# Substitutions in a minibinder against a Knr4/Smi1-like protein

The target is a Knr4/Smi1-like domain-containing protein from Alphaproteobacteria.

Target sequence: MVENINDALELYAEREAKFSSFGAAVLKRRDRFLDGLDDVVNLLGLPESYARCAREIRMEGVALGYFDLCPGDTQDLCRSLLRLNGDGRNPVLPVNLLSVAAFDADIVAVTKGSPHHATGTVYFVDVTTSSKPQISAIADNFVDFLVLAGALDQAVLEDYDEPETMVGALALRLGCEGYAEKWKLIARMAV

Starting binder sequence: RIEKLRRRGVAAEENILEYAKENPEITPEAVEYRLEVLREVVASALENLGKYIALEDEAHGRS

Co-folded model of the target and the binder:
């Protein structure tokens, strides 16, 4: 059972050993603290659910399935986050959501840290299907998102016959039927 | 896969432009900034995908 960042990292360490021959990007602990990250977290209002992961795990150059954890800049997470949310001007997102990752051209967003909103809820924002962005909650926190993205990554790399079934079942276990239905659609987009 | 990603990027750009027409409070400067960021996001996604394809081709091409 994955309940925190350590559980997610342990799961990925097991997968790294299995997938090292394919050269897939794998989650690794940072060797040292990322300079400037706390300033960006404070400036943007990033939730602690995301911030904790970003402090402990290297996001730069990491893709899980088609999820890019440092979109637009493969080497500089702070620049990526500032570009994605530049001066609070992201017209396709509600004001309470921050972009933190991408799935192709679609947006992975998190709820800002606020006493009036569930902190750290992860959303998928579909900007490719129609002109009106479609926003769906997909995980209660960023650790659950990373586990689910990693499961999708495994299904893609192992060429599963029905990747949506495996990922959907995990999303149901970690969350609810709504998450499971969206992750099945996401898995279909990945393949 | 590269072509699918490219097509989704184009679709997202077109959708942002149409969304802006429907929401006139969005300034032209905000639209242009968002399009620039989107292109950067697609470019990094293509870079990551290229790495996976190259490694997969090498592994299969040696069998």
């Amino acid at each position: 059972m994955v309940e925190n960042i350590n559980d997610a990292l342990e799961l990925y360490a097991e997968r790294e050993a299995k997938f090292s021959s394919f050269g897939a990007a794998v989650l690794k602990r940072r060797d040292r603290f990322l300079d400037g990250l706390d300033d960006v977290v404070n400036l943007l209002g990033l939730p602690e659910s995301y911030a904790r992961c970003a402090r402990e795990i290297r996001m730069e150059g990491v893709a899980l399935g088609y999820f890019d954890l440092c979109p637009g800049d493969t080497q500089d997470l702070c620049r990526s986050l500032l570009r994605l949310n530049g001066d609070g001007r992201n017209p396709v997102l509600p004001v309470n959501l921050l972009s933190v990752a991408a799935f192709d051209a679609d947006i992975v967003a998190v709820t800002k840290g606020s006493p009036h909103h569930a902190t750290g809820t992860v959303y998928f924002v579909d900007v490719t299907t129609s002109s009106k962005p479609q926003i769906s909650a997909i995980a209660d926190n960023f650790v659950d998102f990373l586990v689910l993205a990693g499961a999708l990554d495994q299904a893609v790399l192992e060429d599963y016959d029905e990747p949506e079934t495996m990922v959907g079942a995990l999303a149901l276990r970690l969350g609810c039927e709504g998450y499971a239905e969206k992750w099945k659609l996401i898995a279909r987009m990945a393949v | 896969r590269i072509e699918k990603l490219r097509r989704r990027g184009v679709a997202a750009e077109e959708n942002i432009l149409e969304y802006a027409k429907e929401n006139p409070e969005i300034t032209p400067e905000a639209v242009e900034y968002r399009l620039e960021v989107l292109r950067e996001v697609v470019a990094s996604a293509l870079e990551n995908l290229g790495k996976y394809i190259a490694l997969e081709d090498e592994a299969h091409g040696r069998s």

All structures and binding effects here are computed predictions, not experimental findings.

## R34Q and E58V

Do R34Q and E58V push the binder's predicted affinity up or down?

Up. In the binder's second helix, Arg34 lies against target Asn90 and Pro91, whereas the shorter, neutral Gln34 hydrogen-bonds to Asn90. In the tail, Glu58 has no lasting partner, but hydrophobic Val58 meets target Phe22. Either could explain the gain, and this mutant becomes the working design.

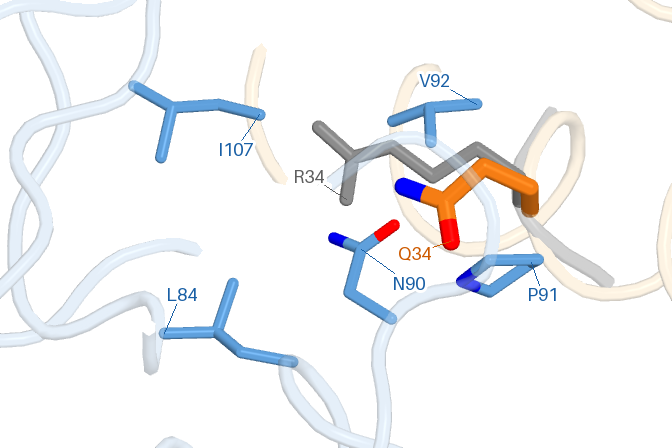
R34Q beside target Asn90, Pro91 and Val92, with the old side chain gray, the new one orange and target residues blue. Here and below, any dashes link polar atoms that lie close in one sampled model; a bond that most other predictions lack is treated as absent in the text.

## N15L and E40H

Do N15L and E40H compromise predicted binding relative to the working design?

Yes, severely. Asn15, in the binder's first helix, hydrogen-bonds to the backbone of target Val127, Thr128, Ser130 and Ser131. Leucine fills that space but cannot make those bonds, probably leaving polar groups unsatisfied. Binder His40 reaches the backbone of target Gly72 but gives up glutamate's salt bridge to target Arg83.

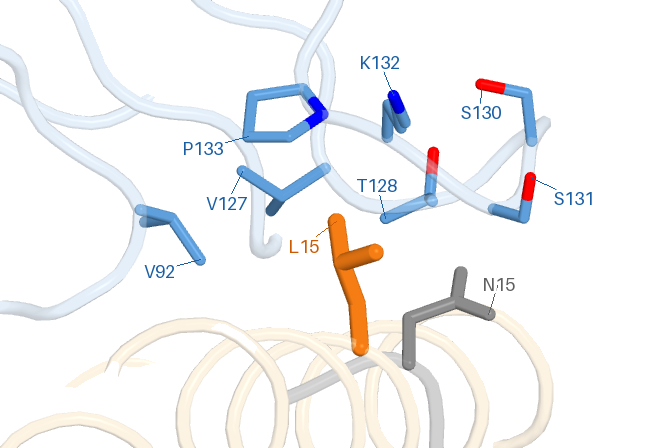
N15L among target Val127, Thr128, Ser130 and Ser131.

## Y19L, Q34L and E40G

I'm tempted to drop the Y19L, Q34L and E40G mutant. Would that mean missing a better binder?

No, predicted binding declines. Binder Tyr19 spans target Val92 and Pro133, while the smaller leucine reaches only Val92. Leu34 exchanges the hydrogen bond to target Asn90 for nonpolar contact with Pro91 and Val92. Gly40 loses the bridge to target Arg83 and may also loosen the second helix.

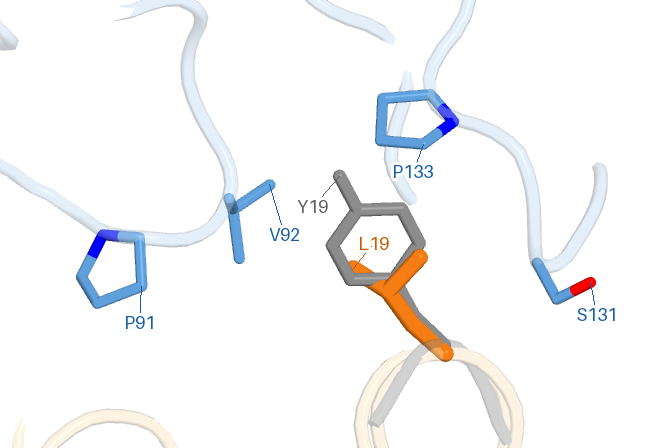
Y19L near target Val92 and Pro133.

## E22P and I26M

Do E22P and I26M affect how the binder is predicted to bind?

They seem to: modelled binding weakens sharply, and no reliable placement emerges. Binder Glu22 only grazes target Ser131, and Ile26, in the loop between the helices, rests on target Pro91. Proline lacks the backbone NH that helices use, so it may distort the end of the first helix, though methionine could also contribute.

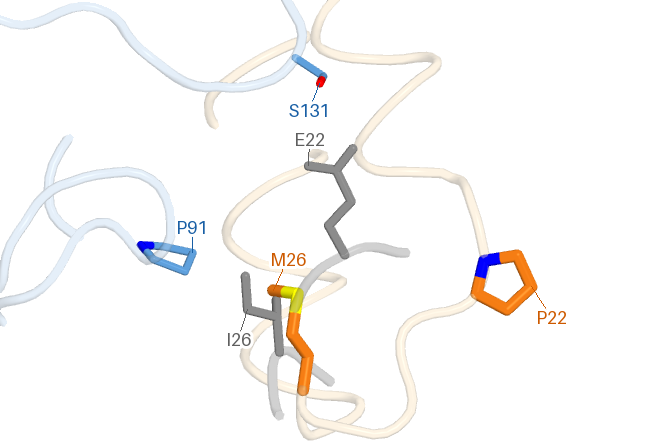
I26M and E22P laid onto the earlier pose, near target Pro91 and Ser131.

## A12F, Q34Y and L55F

Is the A12F, Q34Y and L55F mutant expected to bind more tightly or more loosely than the working design?

Much more loosely. Binder Ala12 fits against target Val127, whereas bulky Phe12 meets Ala105 instead. Tyr34 covers target Asn90, Pro91 and Val92 without glutamine's hydrogen bond. Phe55 extends leucine's contact with target Phe19 and Phe22 to Arg15, Lys18 and Leu157. Meanwhile, binder Lys4 and Tyr33 lose contacts, suggesting that the added bulk disturbs the fit elsewhere.

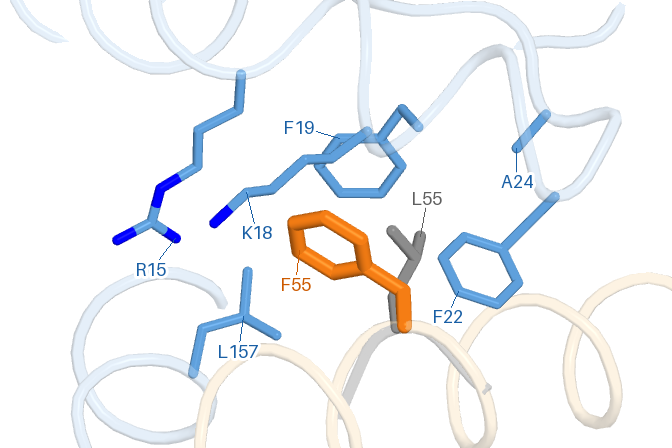
L55F among target Arg15, Lys18, Phe19, Phe22 and Leu157.

## R1K, E36R and V41T

Which way do R1K, E36R and V41T move the predicted affinity?

Down. Binder Arg1 touches target Tyr66 and bonds to the Ala190 backbone, and lysine holds neither. E36R replaces a salt bridge to target Arg83 with a like charge that finds no partner. Binder Val41 sits on target Pro71, while the more polar threonine only brushes this largely nonpolar patch.

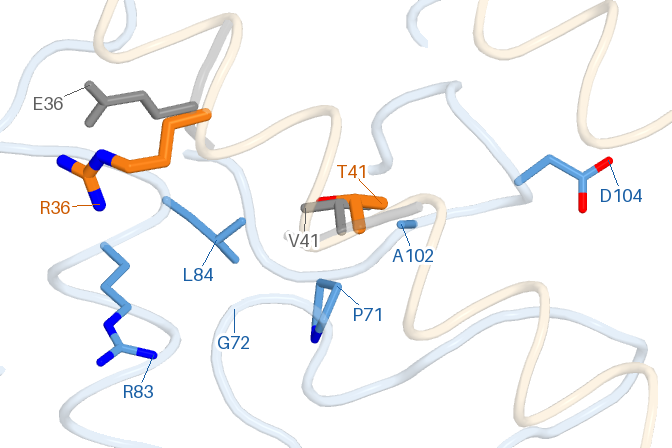
V41T and E36R near target Pro71, Arg83 and Leu84.

## Y33K, N48K and H60Y

Is modelled binding compromised by Y33K, N48K and H60Y?

Yes, badly. Binder Tyr33 lies against target Arg83 and Gly86 and bonds to the Arg83 backbone; lysine, perhaps repelled by that arginine, makes no lasting contact. Tyr60 loses histidine's hold on target Val156 and Asp159. Lys48 turns asparagine's hydrogen bond with target Asp68 into a salt bridge, but leaves Ala63 and does not rescue the mutant.

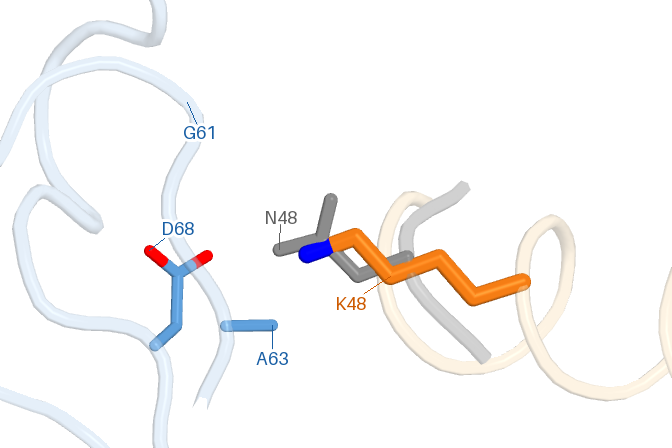
N48K beside target Ala63 and Asp68.

## S44A and L55M

Would I miss a better binder by setting aside the S44A and L55M mutant?

No, it is predicted to bind about the same. Without its hydroxyl, binder position 44 loses hydrogen bonds to target Asp68 and the Gly72 backbone. Flexible Met55 keeps target Phe22 and exchanges Phe19 for Leu157. Binder Glu36 also loses its bridge to target Arg83. These polar contacts may be dispensable, or methionine may compensate. The working design stays unchanged.

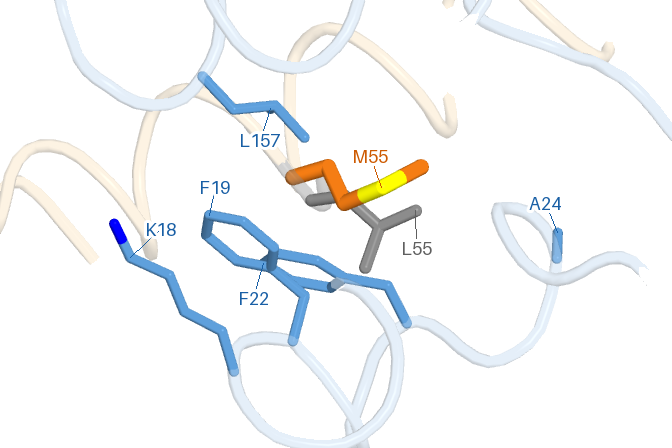
L55M near target Phe19, Phe22 and Leu157.

## L5A, E47R and Y52P

Tell me whether L5A, E47R and Y52P affect predicted binding.

They seem to: it improves, and the new working design carries all three. Binder Glu47 scarcely reaches target Thr74, whereas Arg47 donates a hydrogen bond to the Gly72 backbone. Ala5 draws back from target Asp104, perhaps making room, as binder Arg1 and Lys4 gain contacts with target Ala190 and Arg188.

Pro52 gives up tyrosine's contacts with target Tyr66, Asp153, Val156 and Leu157, and binder Val58 leaves target Phe22. Those losses do not explain a gain, and no single substitution can take the credit.

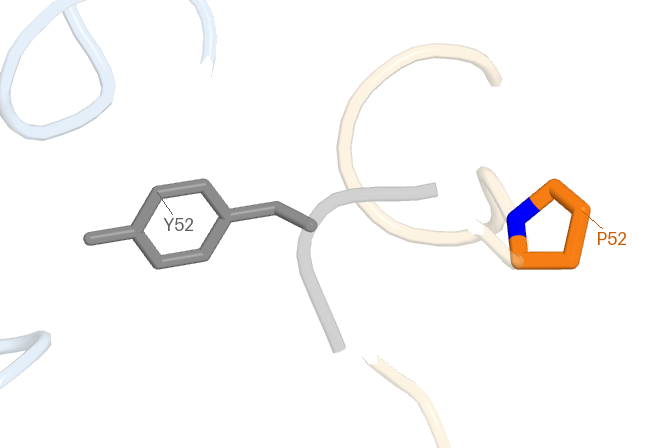
Y52P with the old binder laid onto the new pose and no target residue close enough to draw.

## R7E, E13I and I53V

Would you expect the R7E, E13I and I53V mutant to bind more tightly or more loosely?

The prediction is more loosely. Binder positions 7 and 13, in the first helix, make no lasting target contact before or after, and Val53 loses only isoleucine's faint touch on target Phe22 and Gly23. Some second-helix contacts with target Arg83 and Ala105 fade, but the substituted residues' own contacts leave the decline unexplained.

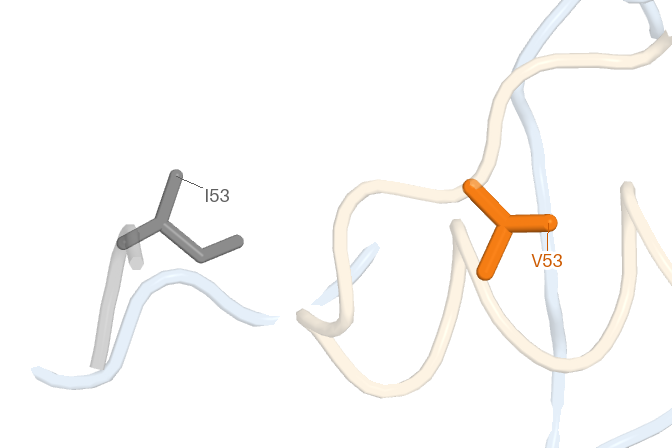
I53V with the old binder laid onto the new pose and no target residue within drawing range.

## V42D, I53V and D57Q

Do V42D, I53V and D57Q raise or lower the computed affinity?

They lower it. Binder Val42 rests on target Ala105, which aspartate hardly touches. A negative charge probably suits this spot poorly, with target Asp104 and Asp106 on either side. In the tail, Val53 picks up target Leu157, while Gln57 retains little of aspartate's contact with target Phe22.

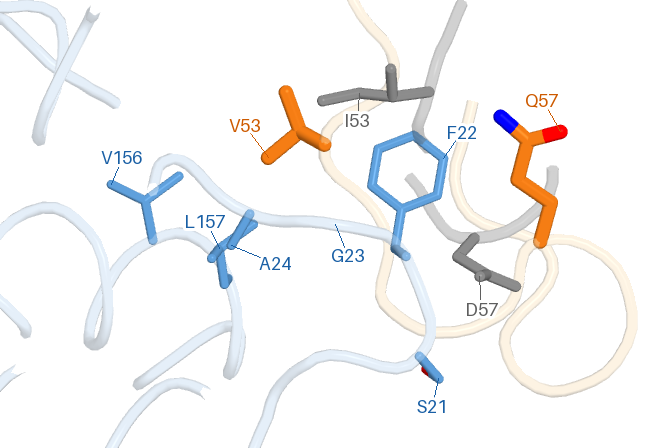
D57Q and I53V near target Phe22, Gly23 and Leu157.

## N15T, Y33N and E40Q

Do N15T, Y33N and E40Q cost the working design any predicted binding?

Yes, a great deal, and the binder shifts on the target. Thr15 keeps backbone bonds to target Val127 and Ser130 but misses those to Thr128 and Ser131. Asn33 appears too short to replace tyrosine against target Arg83 and Gly86. Neutral Gln40 removes a like-charge encounter with target Asp73, but also the salt bridge to Arg83.

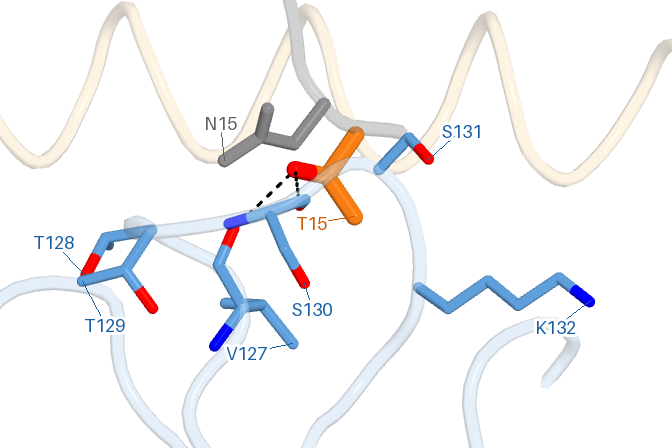
N15T beside target Val127, Thr128, Ser130 and Ser131.

## R8M, A11G and L38F

If I drop the R8M, A11G and L38F mutant, am I passing over a better binder?

No, predicted binding falls steeply, with no dependable pose. Binder Arg8 forms salt bridges with target Asp104 and Asp106 and a hydrogen bond with Thr128, none of which methionine can reproduce. Replacing Ala11, which skims target Val127 and Thr128, with glycine may weaken the first helix. Phenylalanine may crowd the place where binder Leu38 meets target Ala105.

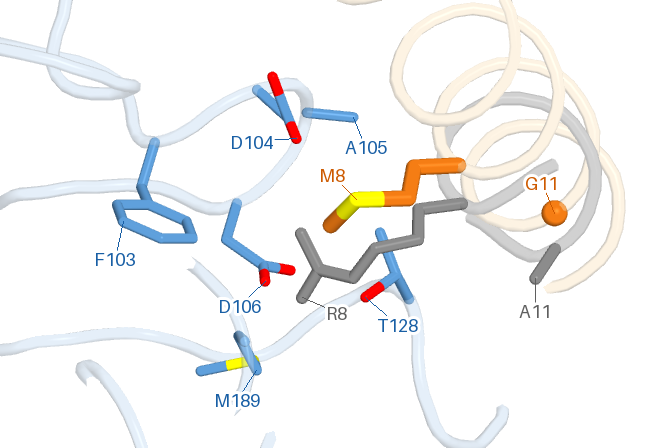
R8M and A11G near target Asp104, Asp106 and Thr128.

## Y19W, E22P and E36R

Do Y19W, E22P and E36R make a difference to modelled binding?

They seem to: it weakens greatly, and the binder cannot be placed with confidence. Tryptophan may be too large where binder Tyr19 meets target Val92, Ser131 and Pro133. Arg36 cannot keep glutamate's bridge to target Arg83. Both mutants containing Pro22 lack a reliable pose, which casts suspicion on proline without isolating it.

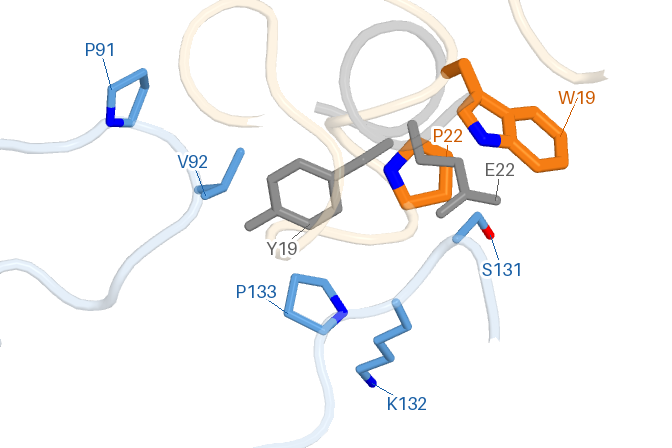
Y19W and E22P laid onto the earlier pose, near target Val92, Ser131 and Pro133.

## Y33W, S44A and R47S

Could you tell me whether Y33W, S44A and R47S give tighter or looser predicted binding?

Looser. Binder Trp33 spreads across target Arg83 through Gly86 and reaches Pro91, but lacks tyrosine's backbone hydrogen bond. Ala44 and Ser47 both give up bonds to target Gly72, and binder positions 44 and 48 stop bonding to target Asp68. S44A was tolerated earlier alongside L55M, so the other substitutions or the combined losses probably matter more.

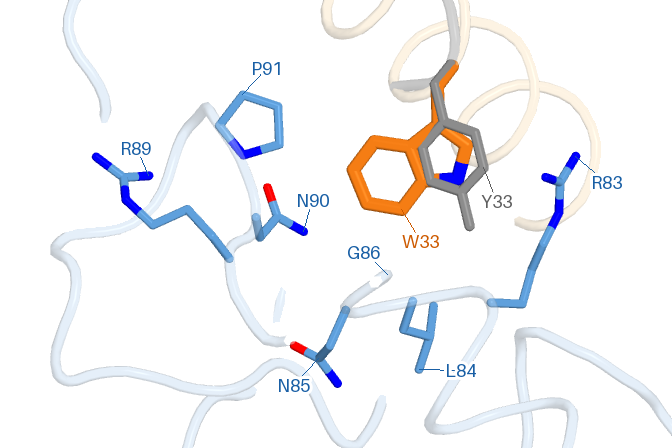
Y33W against target Arg83, Leu84, Asn85, Gly86 and Pro91.

## K4R, I16E and Y19H

Does the predicted affinity go up or down with K4R, I16E and Y19H?

Far down, and no trustworthy pose remains. Binder Lys4 bonds to the backbone of target Arg188, Met189 and Val191; arginine keeps the charge but changes the geometry. Binder Ile16 and Tyr19 both lean on target Val92, so a charged glutamate and a smaller, polar histidine plausibly spoil that hydrophobic contact.

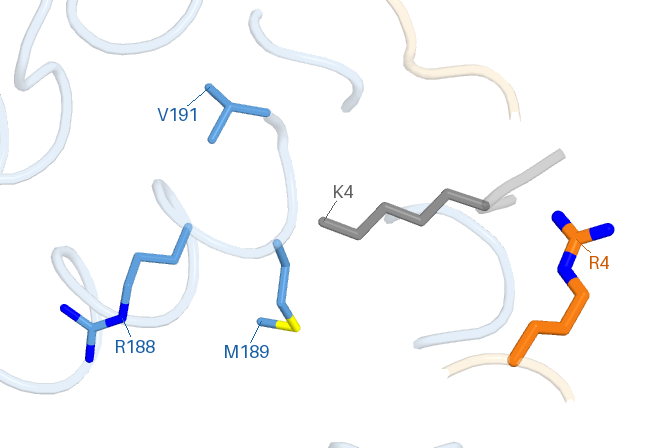
K4R laid onto the earlier pose, near target Arg188, Met189 and Val191.

## L17E and A30E

Do L17E and A30E compromise binding in the predictions?

No, the mutant roughly matches the working design, which is kept. Binder position 17 has no lasting target contact as leucine or glutamate, and position 30 only grazes target Pro91 either way. Both seem peripheral enough to accept a charge.

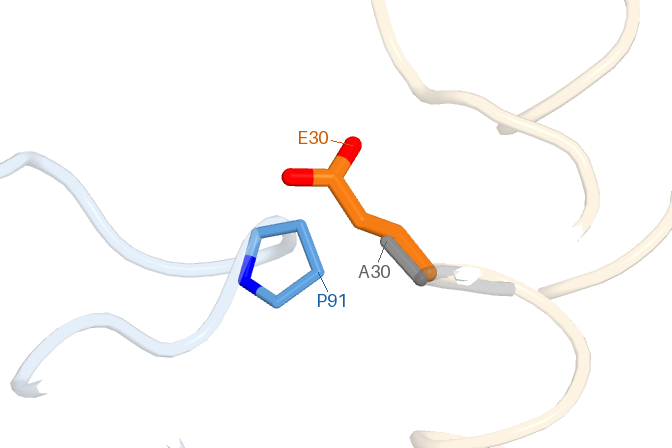
A30E near target Pro91.

## The best design and what the target wants

The best design carries R34Q, E58V, L5A, E47R and Y52P. It is predicted to bind far better than the starting binder, with a confidently modelled interface.

Final binder sequence: RIEKARRRGVAAEENILEYAKENPEITPEAVEYQLEVLREVVASALRNLGKPIALEDVAHGRS

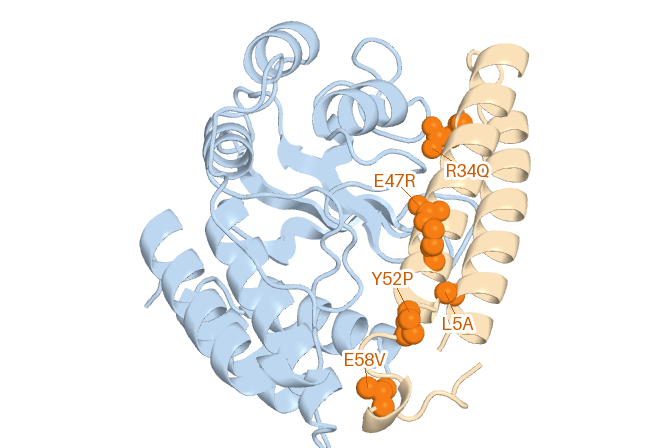
The whole final complex, with the target pale blue, the binder pale orange and side chains that differ from the start as orange spheres.

Because substitutions came in groups, each preference is an inference. On the binder's first helix, the predictions favor Lys4 against the target's C-terminal backbone, Arg8 against target Asp104 and Asp106, and Asn15 bonding to the backbone between target Val127 and Ser131. They also favor a small residue at 12, with Ile16 and Tyr19 covering target Val92.

On the second helix, they favor Tyr33 and an acidic residue at 40 beside target Arg83, along with Gln34 bonding to target Asn90. Modest aliphatic side chains at 38, 41 and 42 suit target Ala105 and Pro71, while Arg47 and Asn48 supply hydrogen bonds to target Gly72 and Asp68.

Binder positions 17, 30, 44 and 55 appear to allow some change. The predictions argue against proline at 22, negative charge at 16 or 42, positive charge at 33 or 36, and trading well-placed hydrogen bonds for hydrophobic bulk.